Mutations in a nanobody designed against a probable nicotinate-nucleotide adenylyltransferase

The nanobody covers a patch of strands, helices and loops on a probable nicotinate-nucleotide adenylyltransferase from a Bacillota bacterium. On this surface, hydrophobic side chains lie among acidic residues and exposed backbone. All structures and changes in binding described here are computer predictions, not laboratory measurements.

Target sequence: MNKAENIILFGGSFDPPHLGHMIIAQWVAEALSGVVSFLPAGNPPHKKPQGSGEHRLEMLKIATVRNPGFLVDEYEYRSGKVNYSVETLQRYHQDFGVSRDNLYFVLGSDSLRDLNTWRDPQGIVSQATLVAFAREAVDWRELLLPLNNLKAKIILCKAPIIEVSSTLVRERVKQGLSVRYLVPPGVEEYIVRKGLYQEGI

Starting nanobody: QVQLQESGGGLVQPGGSLRLSCAASGDVSNIWLMGWYRQSPGKQRELVATIYSSGATNHVYSVKGRFTISRENAKNAWYLQMNSLKPEDTGVYYCHAVDRSLRESWGQGTQVTVSS

Predicted structure:
Amino acid sequence: MNKAENIILFGGSFDPPHLGHMIIAQWVAEALSGVVSFLPAGNPPHKKPQGSGEHRLEMLKIATVRNPGFLVDEYEYRSGKVNYSVETLQRYHQDFGVSRDNLYFVLGSDSLRDLNTWRDPQGIVSQATLVAFAREAVDWRELLLPLNNLKAKIILCKAPIIEVSSTLVRERVKQGLSVRYLVPPGVEEYIVRKGLYQEGI
Amino acid sequence: QVQLQESGGGLVQPGGSLRLSCAASGDVSNIWLMGWYRQSPGKQRELVATIYSSGATNHVYSVKGRFTISRENAKNAWYLQMNSLKPEDTGVYYCHAVDRSLRESWGQGTQVTVSS
């Protein structure tokens, strides 16, 4: 049976990418029979993109290289401007021909709580189905109730809750502790080779 | 670093058919989607059809039922079969490819002219 290509946008800083990110991406890709496009955020608007942004992009490429269903979208990293999610969704429709029914947008529970404060939240939910995940147990009914006014289509991610964060990884590196089994092996090797997250000054 | 070369354009009468071909070379293992765009005189370049690495396709409304995108993986080529051509289909047709890093590659374009 021929089916349309489902595209799943997964935005974040990925500083660094870790196994929590990869597990969510894999489960969503399987549940939707889709392709996950990782969208690393660019640098803050008042700061020029430099080595840290390039490292995050390279680590994502390393983390995804063995999965042909994972893409790494360099646009926000390369753009040099503030990137709004509603405009990113429009770009996927216009530039890649993705229909509304085939575009999914992954949001963590914290982002969902704040969605009504984002630029054009109605434009976001009209252009994509939301895929919700949490790093901790949440009352999904209570969390999603304020979003009913947007008439968002929302799918709950059934991946295991994984309490790994990029902050945890960075703190362990700063303390001289191992990040093995928290990040993909190639990412671990990259962090060591490039001396990342040591805050040596 | 995908290089794209179109062929198959030309002059055709209304109601006629053409088949455009696009050949890809270079780093073709990373292509995620392939497509055709066109630019009519005085207008912006617009999407015509897309085919994904999965084999899924999308055609814009104005060409549905008349145009068909297809691919031949063994040759790293894709095609646009254009039937029931109309004067409105006149324009330069560009081959398009997007890799897994969402970097875009474009061909040089091939002219399609439908004249009565």
């Amino acid at each position: 049976m021929n089916k349309a290509e489902n595209i799943i946008l997964f935005g974040g800083s990925f500083d660094p990418p870790h196994l929590g990110h990869m597990i969510i991406a894999q489960w969503v890709a399987e549940a939707l029979s889709g392709v996950v496009s990782f969208l690393p955020a660019g640098n803050p608007p008042h700061k020029k993109p430099q080595g840290s942004g390039e490292h995050r992009l390279e680590m994502l490429k390393i983390a995804t290289v063995r999965n042909p269903g994972f893409l790494v979208d360099e646009y926000e990293y390369r753009s040099g401007k503030v990137n709004y999610s509603v405009e990113t969704l429009q770009r996927y429709h216009q530039d890649f021909g993705v229909s509304r029914d085939n575009l999914y947008f992954v949001l963590g529970s914290d982002s969902l709580r704040d969605l009504n404060t984002w630029r054009d939240p109605q434009g976001i939910v009209s252009q994509a189905t939301l895929v919700a995940f949490a790093r901790e147990a949440v009352d999904w009914r209570e969390l999603l109730l304020p979003l009913n006014n947007l008439k968002a289509k929302i799918i709950l991610c059934k991946a295991p809750i994984i309490e790994v964060s990029s902050t945890l990884v960075r703190e362990r590196v700063k303390q001289g502790l191992s990040v093995r089994y928290l990040v993909p092996p190639g990412v671990e090797e990259y962090i060591v080779r490039k001396g990342l997250y040591q805050e040596g000054i | 670093q995908v290089q794209l070369q179109e062929s198959g354009g030309g002059l055709v009468q209304p109601g006629g058919s053409l088949r455009l071909s696009c050949a890809a070379s270079g780093d073709v293992s990373n292509i995620w989607l392939m497509g055709w765009y066109r630019q009519s005189p005085g207008k912006q370049r617009e999407l015509v059809a897309t085919i994904y690495s999965s084999g899924a396709t999308n055609h814009v409304y104005s060409v549905k039922g008349r145009f068909t995108i297809s691919r031949e993986n063994a040759k790293n080529a894709w095609y646009l079969q254009m039937n029931s051509l109309k004067p409105e289909d006149t324009g330069v047709y560009y081959c398009h490819a997007v890799d897994r890093s969402l970097r875009e590659s474009w061909g040089q374009g091939t002219q399609v002219t439908v004249s009565s």

Residues are numbered sequentially along each chain, not by an antibody scheme. In the starting design, the binder's CDR1 loop rests on target Ile7, Leu71 and Phe96, CDR2 lies by target Glu5 and Gly97, and CDR3 runs along the target strand containing Val72. Each mutant is made from, and compared with, the best design so far, called the incumbent.

The first mutant combines Y52F and E104K. Binder Tyr52 packs against target Glu5 and hydrogen-bonds to the Phe96 backbone, while binder Glu104 sits near the similarly charged target Asp95. Predicted affinity rises, and this mutant becomes the incumbent. Phe52 keeps the packing without the hydrogen bond, Lys104 forms a salt bridge with Asp95, and binder Trp32 gains contact with target Val35. Turning repulsion into attraction is a plausible cause, although neither mutation is tested alone.

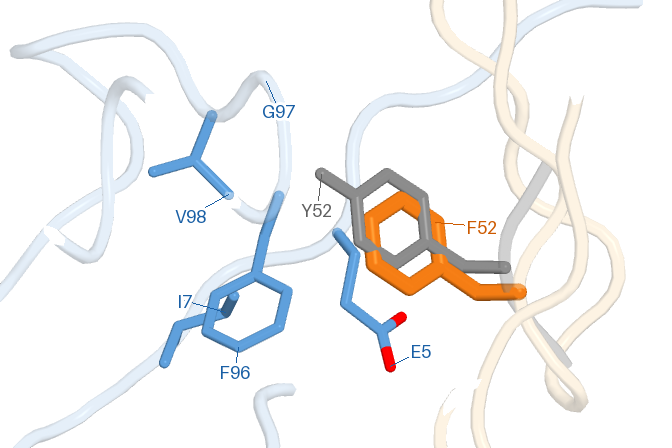
Y52F, with the old side chain in gray, the new one in orange, and target residues including Glu5 and Phe96 in blue. Dashes in these pictures mark polar contacts in a single prediction; the text goes by what most predictions agree on, which may be fewer bonds.

H59T and L102N are introduced together. Binder His59 in CDR2 has no consistent target contact, whereas Leu102 in CDR3 lies against target Leu71, Asp73, Tyr92 and Phe96. The mutant ranks far worse and cannot be placed reliably on the target. A polar amide may suit this largely hydrophobic site poorly, but H59T could also contribute.

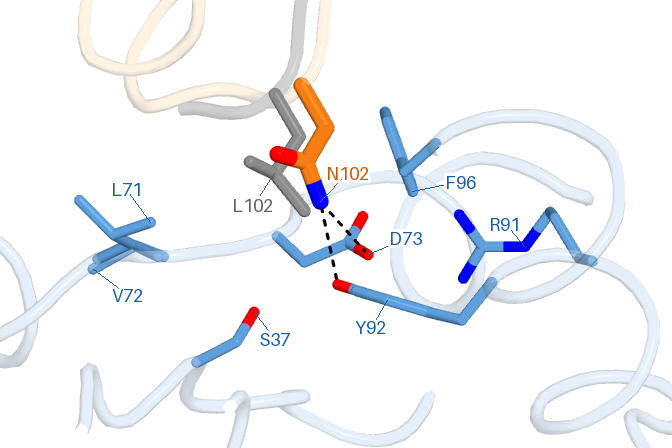
L102N among target Leu71, Asp73, Tyr92 and Phe96.

R100M replaces a CDR3 arginine that hydrogen-bonds to the backbone of target Thr64, Asn67 and Phe70, touches Leu71, and pairs its own backbone with that of Val72. Predicted affinity falls sharply, and no dependable binding orientation emerges. The likely reason is that a methionine side chain cannot donate hydrogen bonds to backbone carbonyls.

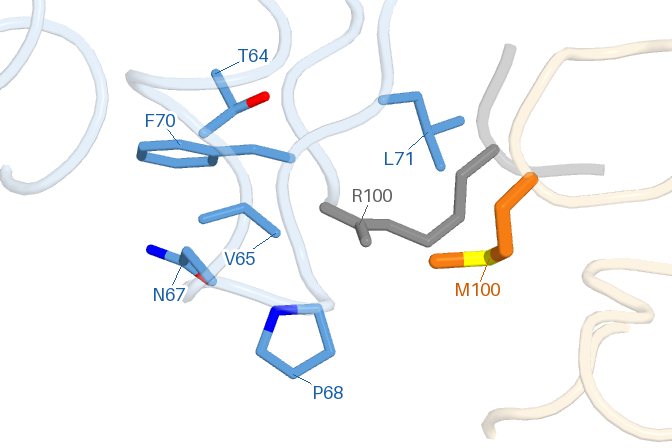
R100M beside target Thr64, Asn67, Phe70 and Leu71.

L102F puts an aromatic ring in place of the leucine contacting target Leu71, Asp73, Tyr92 and Phe96. It is expected to reduce affinity. Phe102 keeps these partners and adds Val72, but binder Trp32 loses its hydrogen bond to target Glu5 and its contact with Val35. The larger ring may shift the binder, disturbing the fit elsewhere.

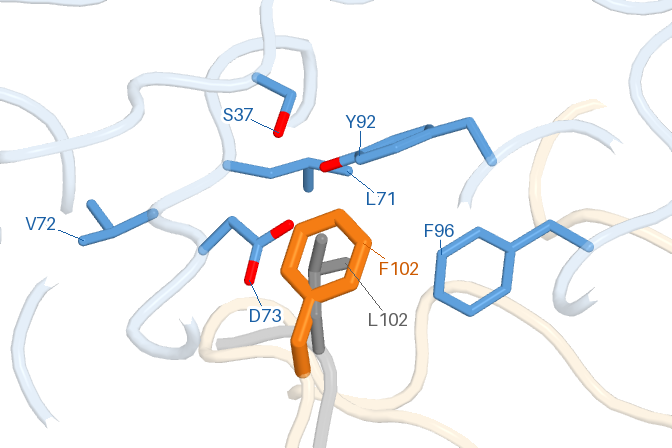
L102F with target Leu71, Val72, Asp73, Tyr92 and Phe96.

S53R lengthens a CDR2 residue that makes no lasting contact with the target. The mutant ranks better and is carried forward. Arg53 reaches target Pro68, while binder Arg100 also gains contact with Pro68 and a hydrogen bond to the target Val65 backbone. The long side chain probably extends the interface and helps seat Arg100.

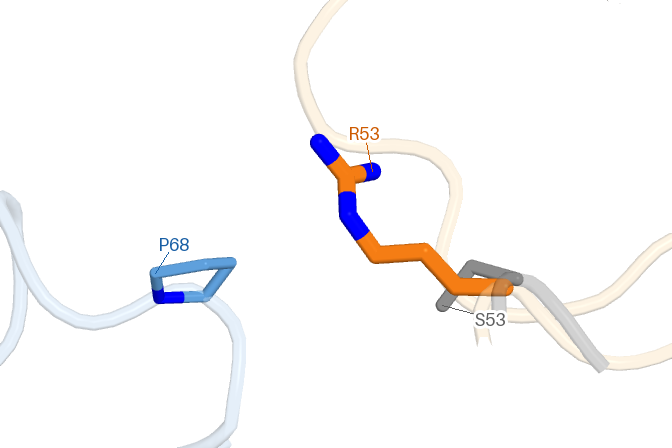
S53R next to target Pro68.

L102I moves the branch point of the side chain resting on target Leu71, Asp73, Tyr92 and Phe96. Predicted affinity is essentially unchanged, and the incumbent stays. Ile102 retains all these contacts except Tyr92, suggesting that the site tolerates another aliphatic residue of the same size.

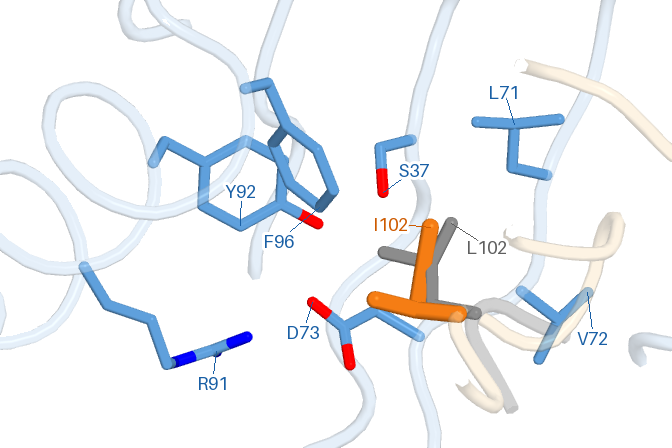
L102I among target Leu71, Asp73, Tyr92 and Phe96.

T50W enlarges a CDR2 threonine that only grazes target Phe96. Predicted affinity falls. Trp50 packs against target Phe96 and Gly97, but binder Val98 loses contact with Phe96, and binder Leu102 with target Leu71. The bulky indole appears to make its contacts at the expense of CDR3.

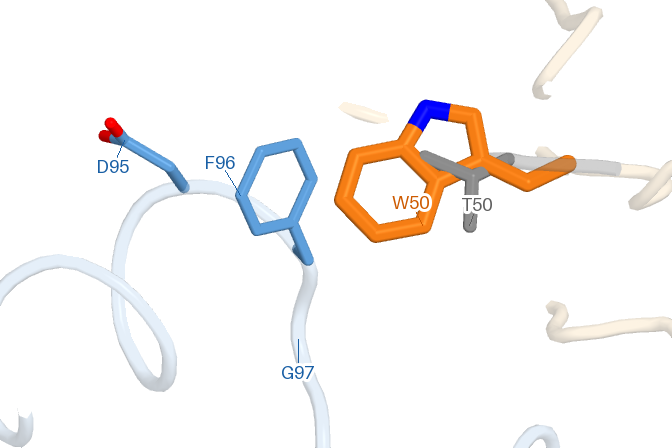
T50W near target Asp95, Phe96 and Gly97.

W32R replaces the CDR1 tryptophan that covers target Ile7, Val35, Leu71 and Phe96 and hydrogen-bonds to Glu5. The mutation is expected to reduce affinity greatly, and the geometry of the complex becomes uncertain. Although arginine could in principle pair with Glu5, it is probably a poor substitute for a broad ring on this hydrophobic patch.

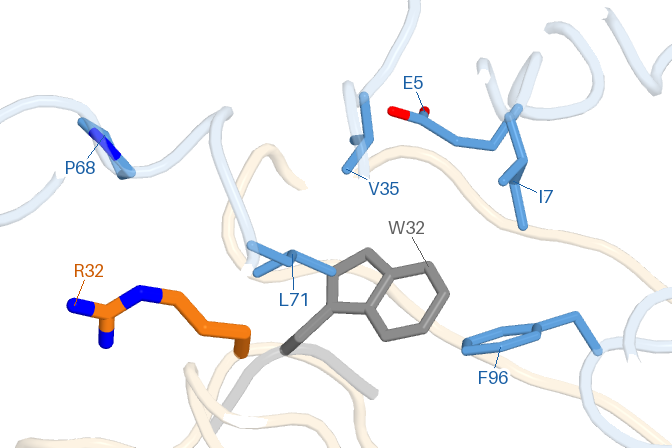
W32R with target Glu5, Ile7, Val35, Leu71 and Phe96.

F52I and G55P both alter CDR2, where Phe52 leans on target Glu5 and Gly55 brushes target Asn2. The mutant ranks far worse. Ile52 still meets Glu5, and Pro55 has no stable partner. Binder Trp32 and Ser54 lose their hydrogen bonds to Glu5, and Trp32 also parts from target Phe96. A rigid proline, the missing ring, or both may reshape the loop.

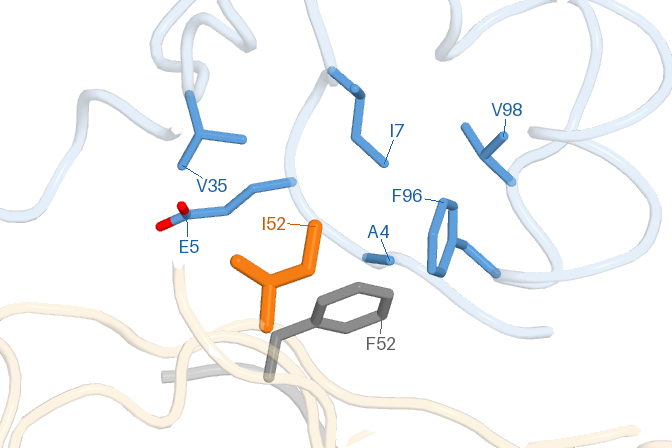
F52I near target Glu5, Ile7 and Phe96.

L33Y and F52E change a CDR1 leucine touching target Phe96 and the phenylalanine lying against target Glu5. Predicted affinity drops steeply, leaving no trustworthy arrangement of the two proteins. Glu52 may repel Glu5 and Tyr33 may crowd Phe96, but their effects cannot be separated.

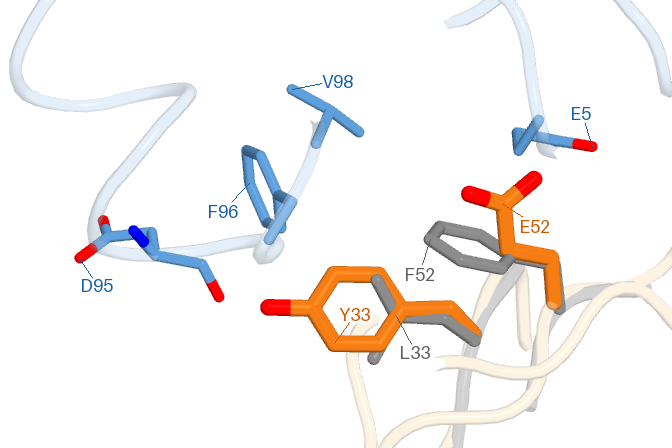
L33Y and F52E laid onto the earlier design's pose, with target Glu5, Asp95 and Phe96.

L102F is now made in the Arg53 background, where Leu102 still contacts target Leu71, Asp73, Tyr92 and Phe96. It again ranks worse. The ring gains Val72 but loses Tyr92, and binder Trp32 loses its links to target Glu5, Val35 and Phe96. The repeated disturbance of Trp32 supports the idea that bulk here unsettles CDR1.

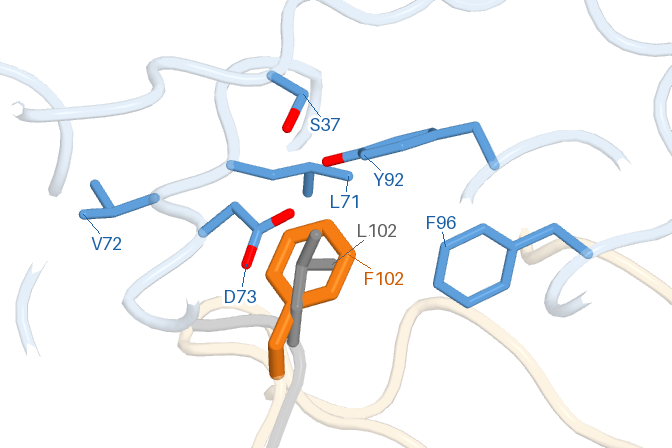
L102F beside target Leu71, Val72, Tyr92 and Phe96.

R100P replaces the arginine that now hydrogen-bonds to the backbone of target Thr64, Val65, Asn67, Phe70 and Val72 and rests on Pro68 and Leu71. The mutant ranks far worse, with no reliable placement. Proline lacks both the guanidinium group and a backbone amide hydrogen, so it presumably cannot sustain this network.

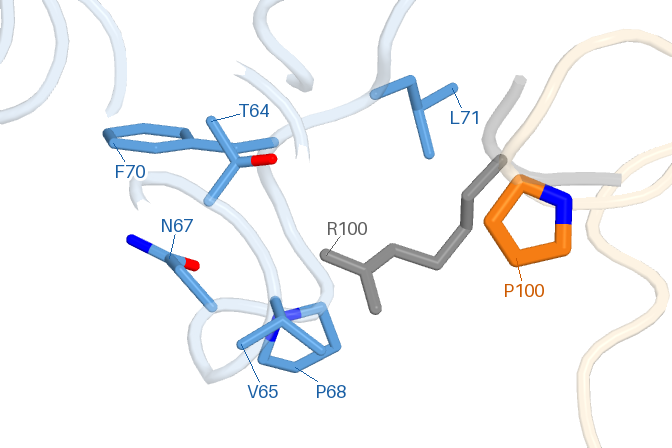
R100P with target Thr64, Val65, Asn67 and Phe70.

G55I adds a branched side chain to the CDR2 glycine that lightly touches target Asn2. Predicted affinity falls greatly, and the binder's position is poorly defined. So slight a contact does not explain the result. The loop may need a backbone conformation that glycine adopts easily, which would also fit the mutant containing G55P.

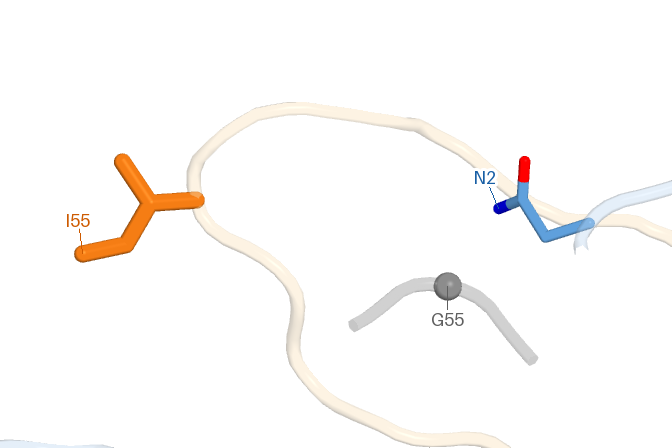
G55I laid onto the earlier design's pose, near target Asn2.

L102M substitutes a longer, unbranched chain for the leucine against target Leu71, Asp73, Tyr92 and Phe96. It is expected to reduce affinity. Met102 preserves these contacts, yet binder Trp32 loses its Glu5 hydrogen bond and Phe96 packing, and binder Ser101 no longer packs against target Glu74. In this background, shape seems to matter as well as hydrophobicity.

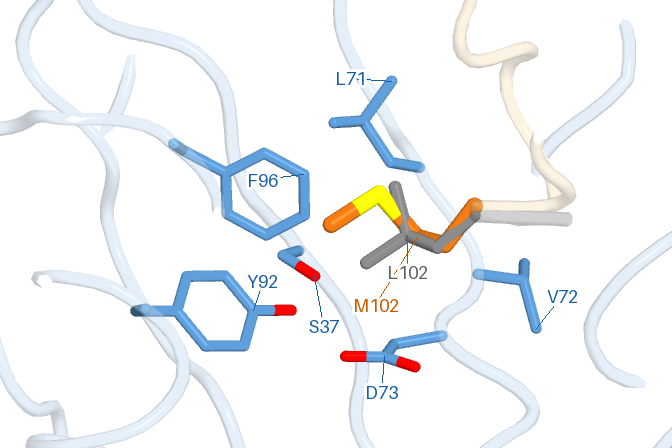
L102M among target Leu71, Asp73, Tyr92 and Phe96.

L33A shortens the CDR1 leucine that contacts target Phe96. It is expected to enhance affinity, and the mutant becomes the incumbent. Ala33 has no persistent contact, but binder Phe52 and framework Leu47 now meet Phe96, while binder Leu102 no longer does. Binder Arg53 gains a hydrogen bond to the target Pro68 backbone. Removing bulk may let the surrounding residues settle closer to the target.

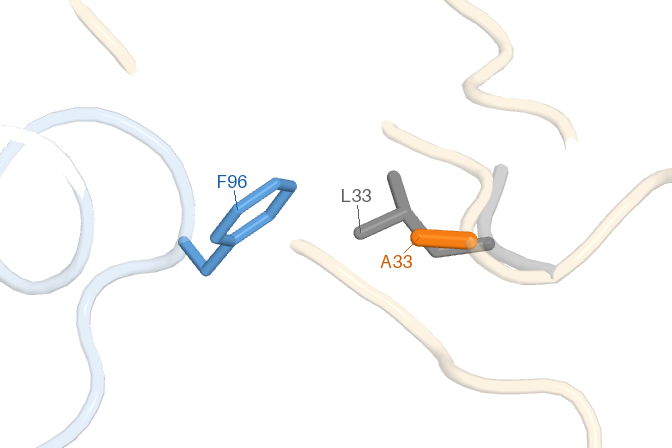
L33A next to target Phe96.

V98T and L102M are combined in CDR3, where Val98 touches target Phe96 and Leu102 touches target Leu71, Asp73 and Tyr92. The mutant ranks about level, and the incumbent is kept. Both new residues retain those contacts and Met102 adds Phe96, but binder Arg53 loses its hydrogen bond to target Pro68, and binder Ala56 its contact with target Lys3. Either Ala33 or Thr98 might make methionine more tolerable than before.

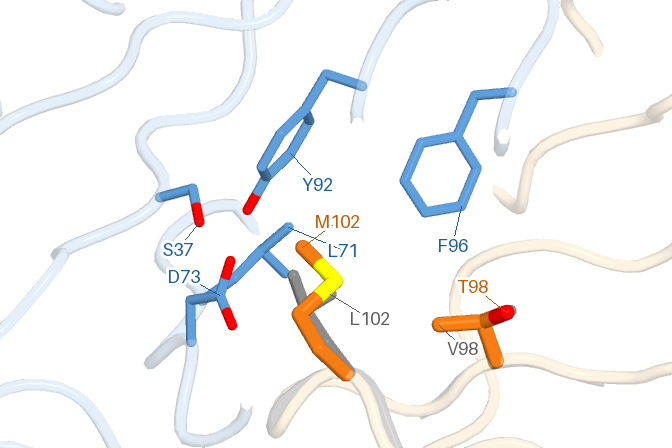
V98T and L102M with target Leu71, Asp73, Tyr92 and Phe96.

R100K exchanges one basic residue for another at the position bonded to the backbone of target Thr64, Val65, Asn67, Phe70 and Val72 and packed against Pro68 and Leu71. Predicted affinity falls. Lys100 keeps Thr64, Asn67, Leu71 and Val72 but loses Val65, Pro68 and Phe70, while the backbone of binder Thr57 gains a hydrogen bond to target Asn2. Charge alone appears insufficient, probably because an amine cannot span the carbonyls as a guanidinium group does.

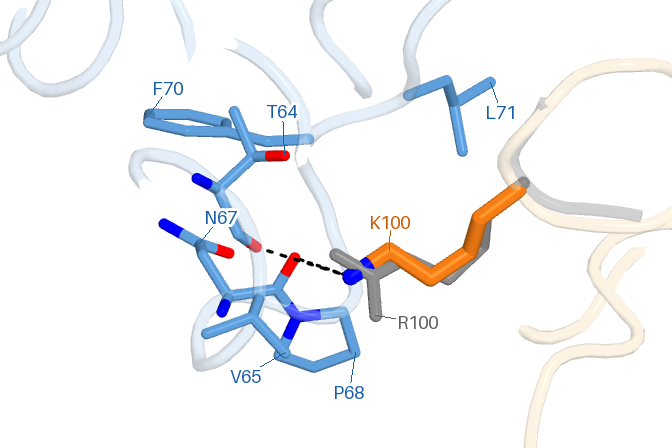
R100K beside target Thr64, Val65, Asn67, Pro68 and Phe70.

The best design overall carries L33A, Y52F, S53R and E104K. It ranks far better than the starting nanobody, and its interface is predicted with moderate confidence.

Final nanobody: QVQLQESGGGLVQPGGSLRLSCAASGDVSNIWAMGWYRQSPGKQRELVATIFRSGATNHVYSVKGRFTISRENAKNAWYLQMNSLKPEDTGVYYCHAVDRSLRKSWGQGTQVTVSS

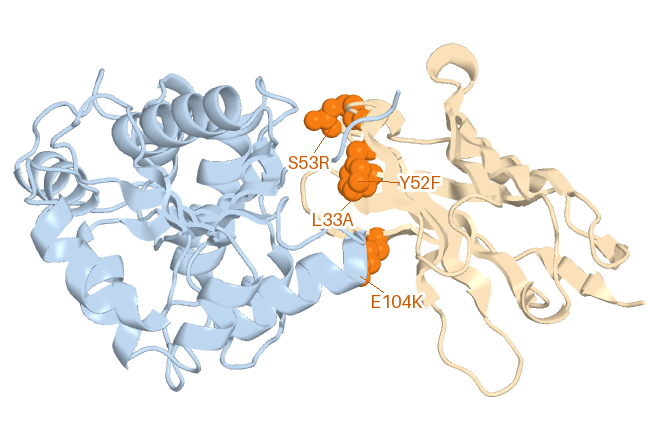
The final complex, with the target in pale blue, the binder in pale orange, and the side chains that differ from the start as orange spheres.

For this target, the predictions favor a binder anchored by Trp32 and Arg100. The tryptophan covers the hydrophobic patch of target Ile7, Val35, Leu71 and Phe96 while hydrogen-bonding to Glu5, and the arginine engages exposed target backbone between Thr64 and Phe70. Binder position 102 is best served by a medium aliphatic side chain, leucine or isoleucine. Around this core, the predictions favor a small residue at 33, arginine at 53 to reach target Pro68, and glycine at 55. Binder Phe52 and Lys104 are favored as a pair, with the ring against target Glu5 and Phe96 and the positive charge facing Asp95.

The predictions argue against replacing either anchor, even Arg100 with lysine, and against large rings at binder positions 50 and 102. Asparagine at 102, glutamate at 52 and tyrosine at 33 are also suspect, although each is seen only alongside another mutation. Extra packing is not expected to improve affinity when it displaces existing contacts, especially those of binder Trp32.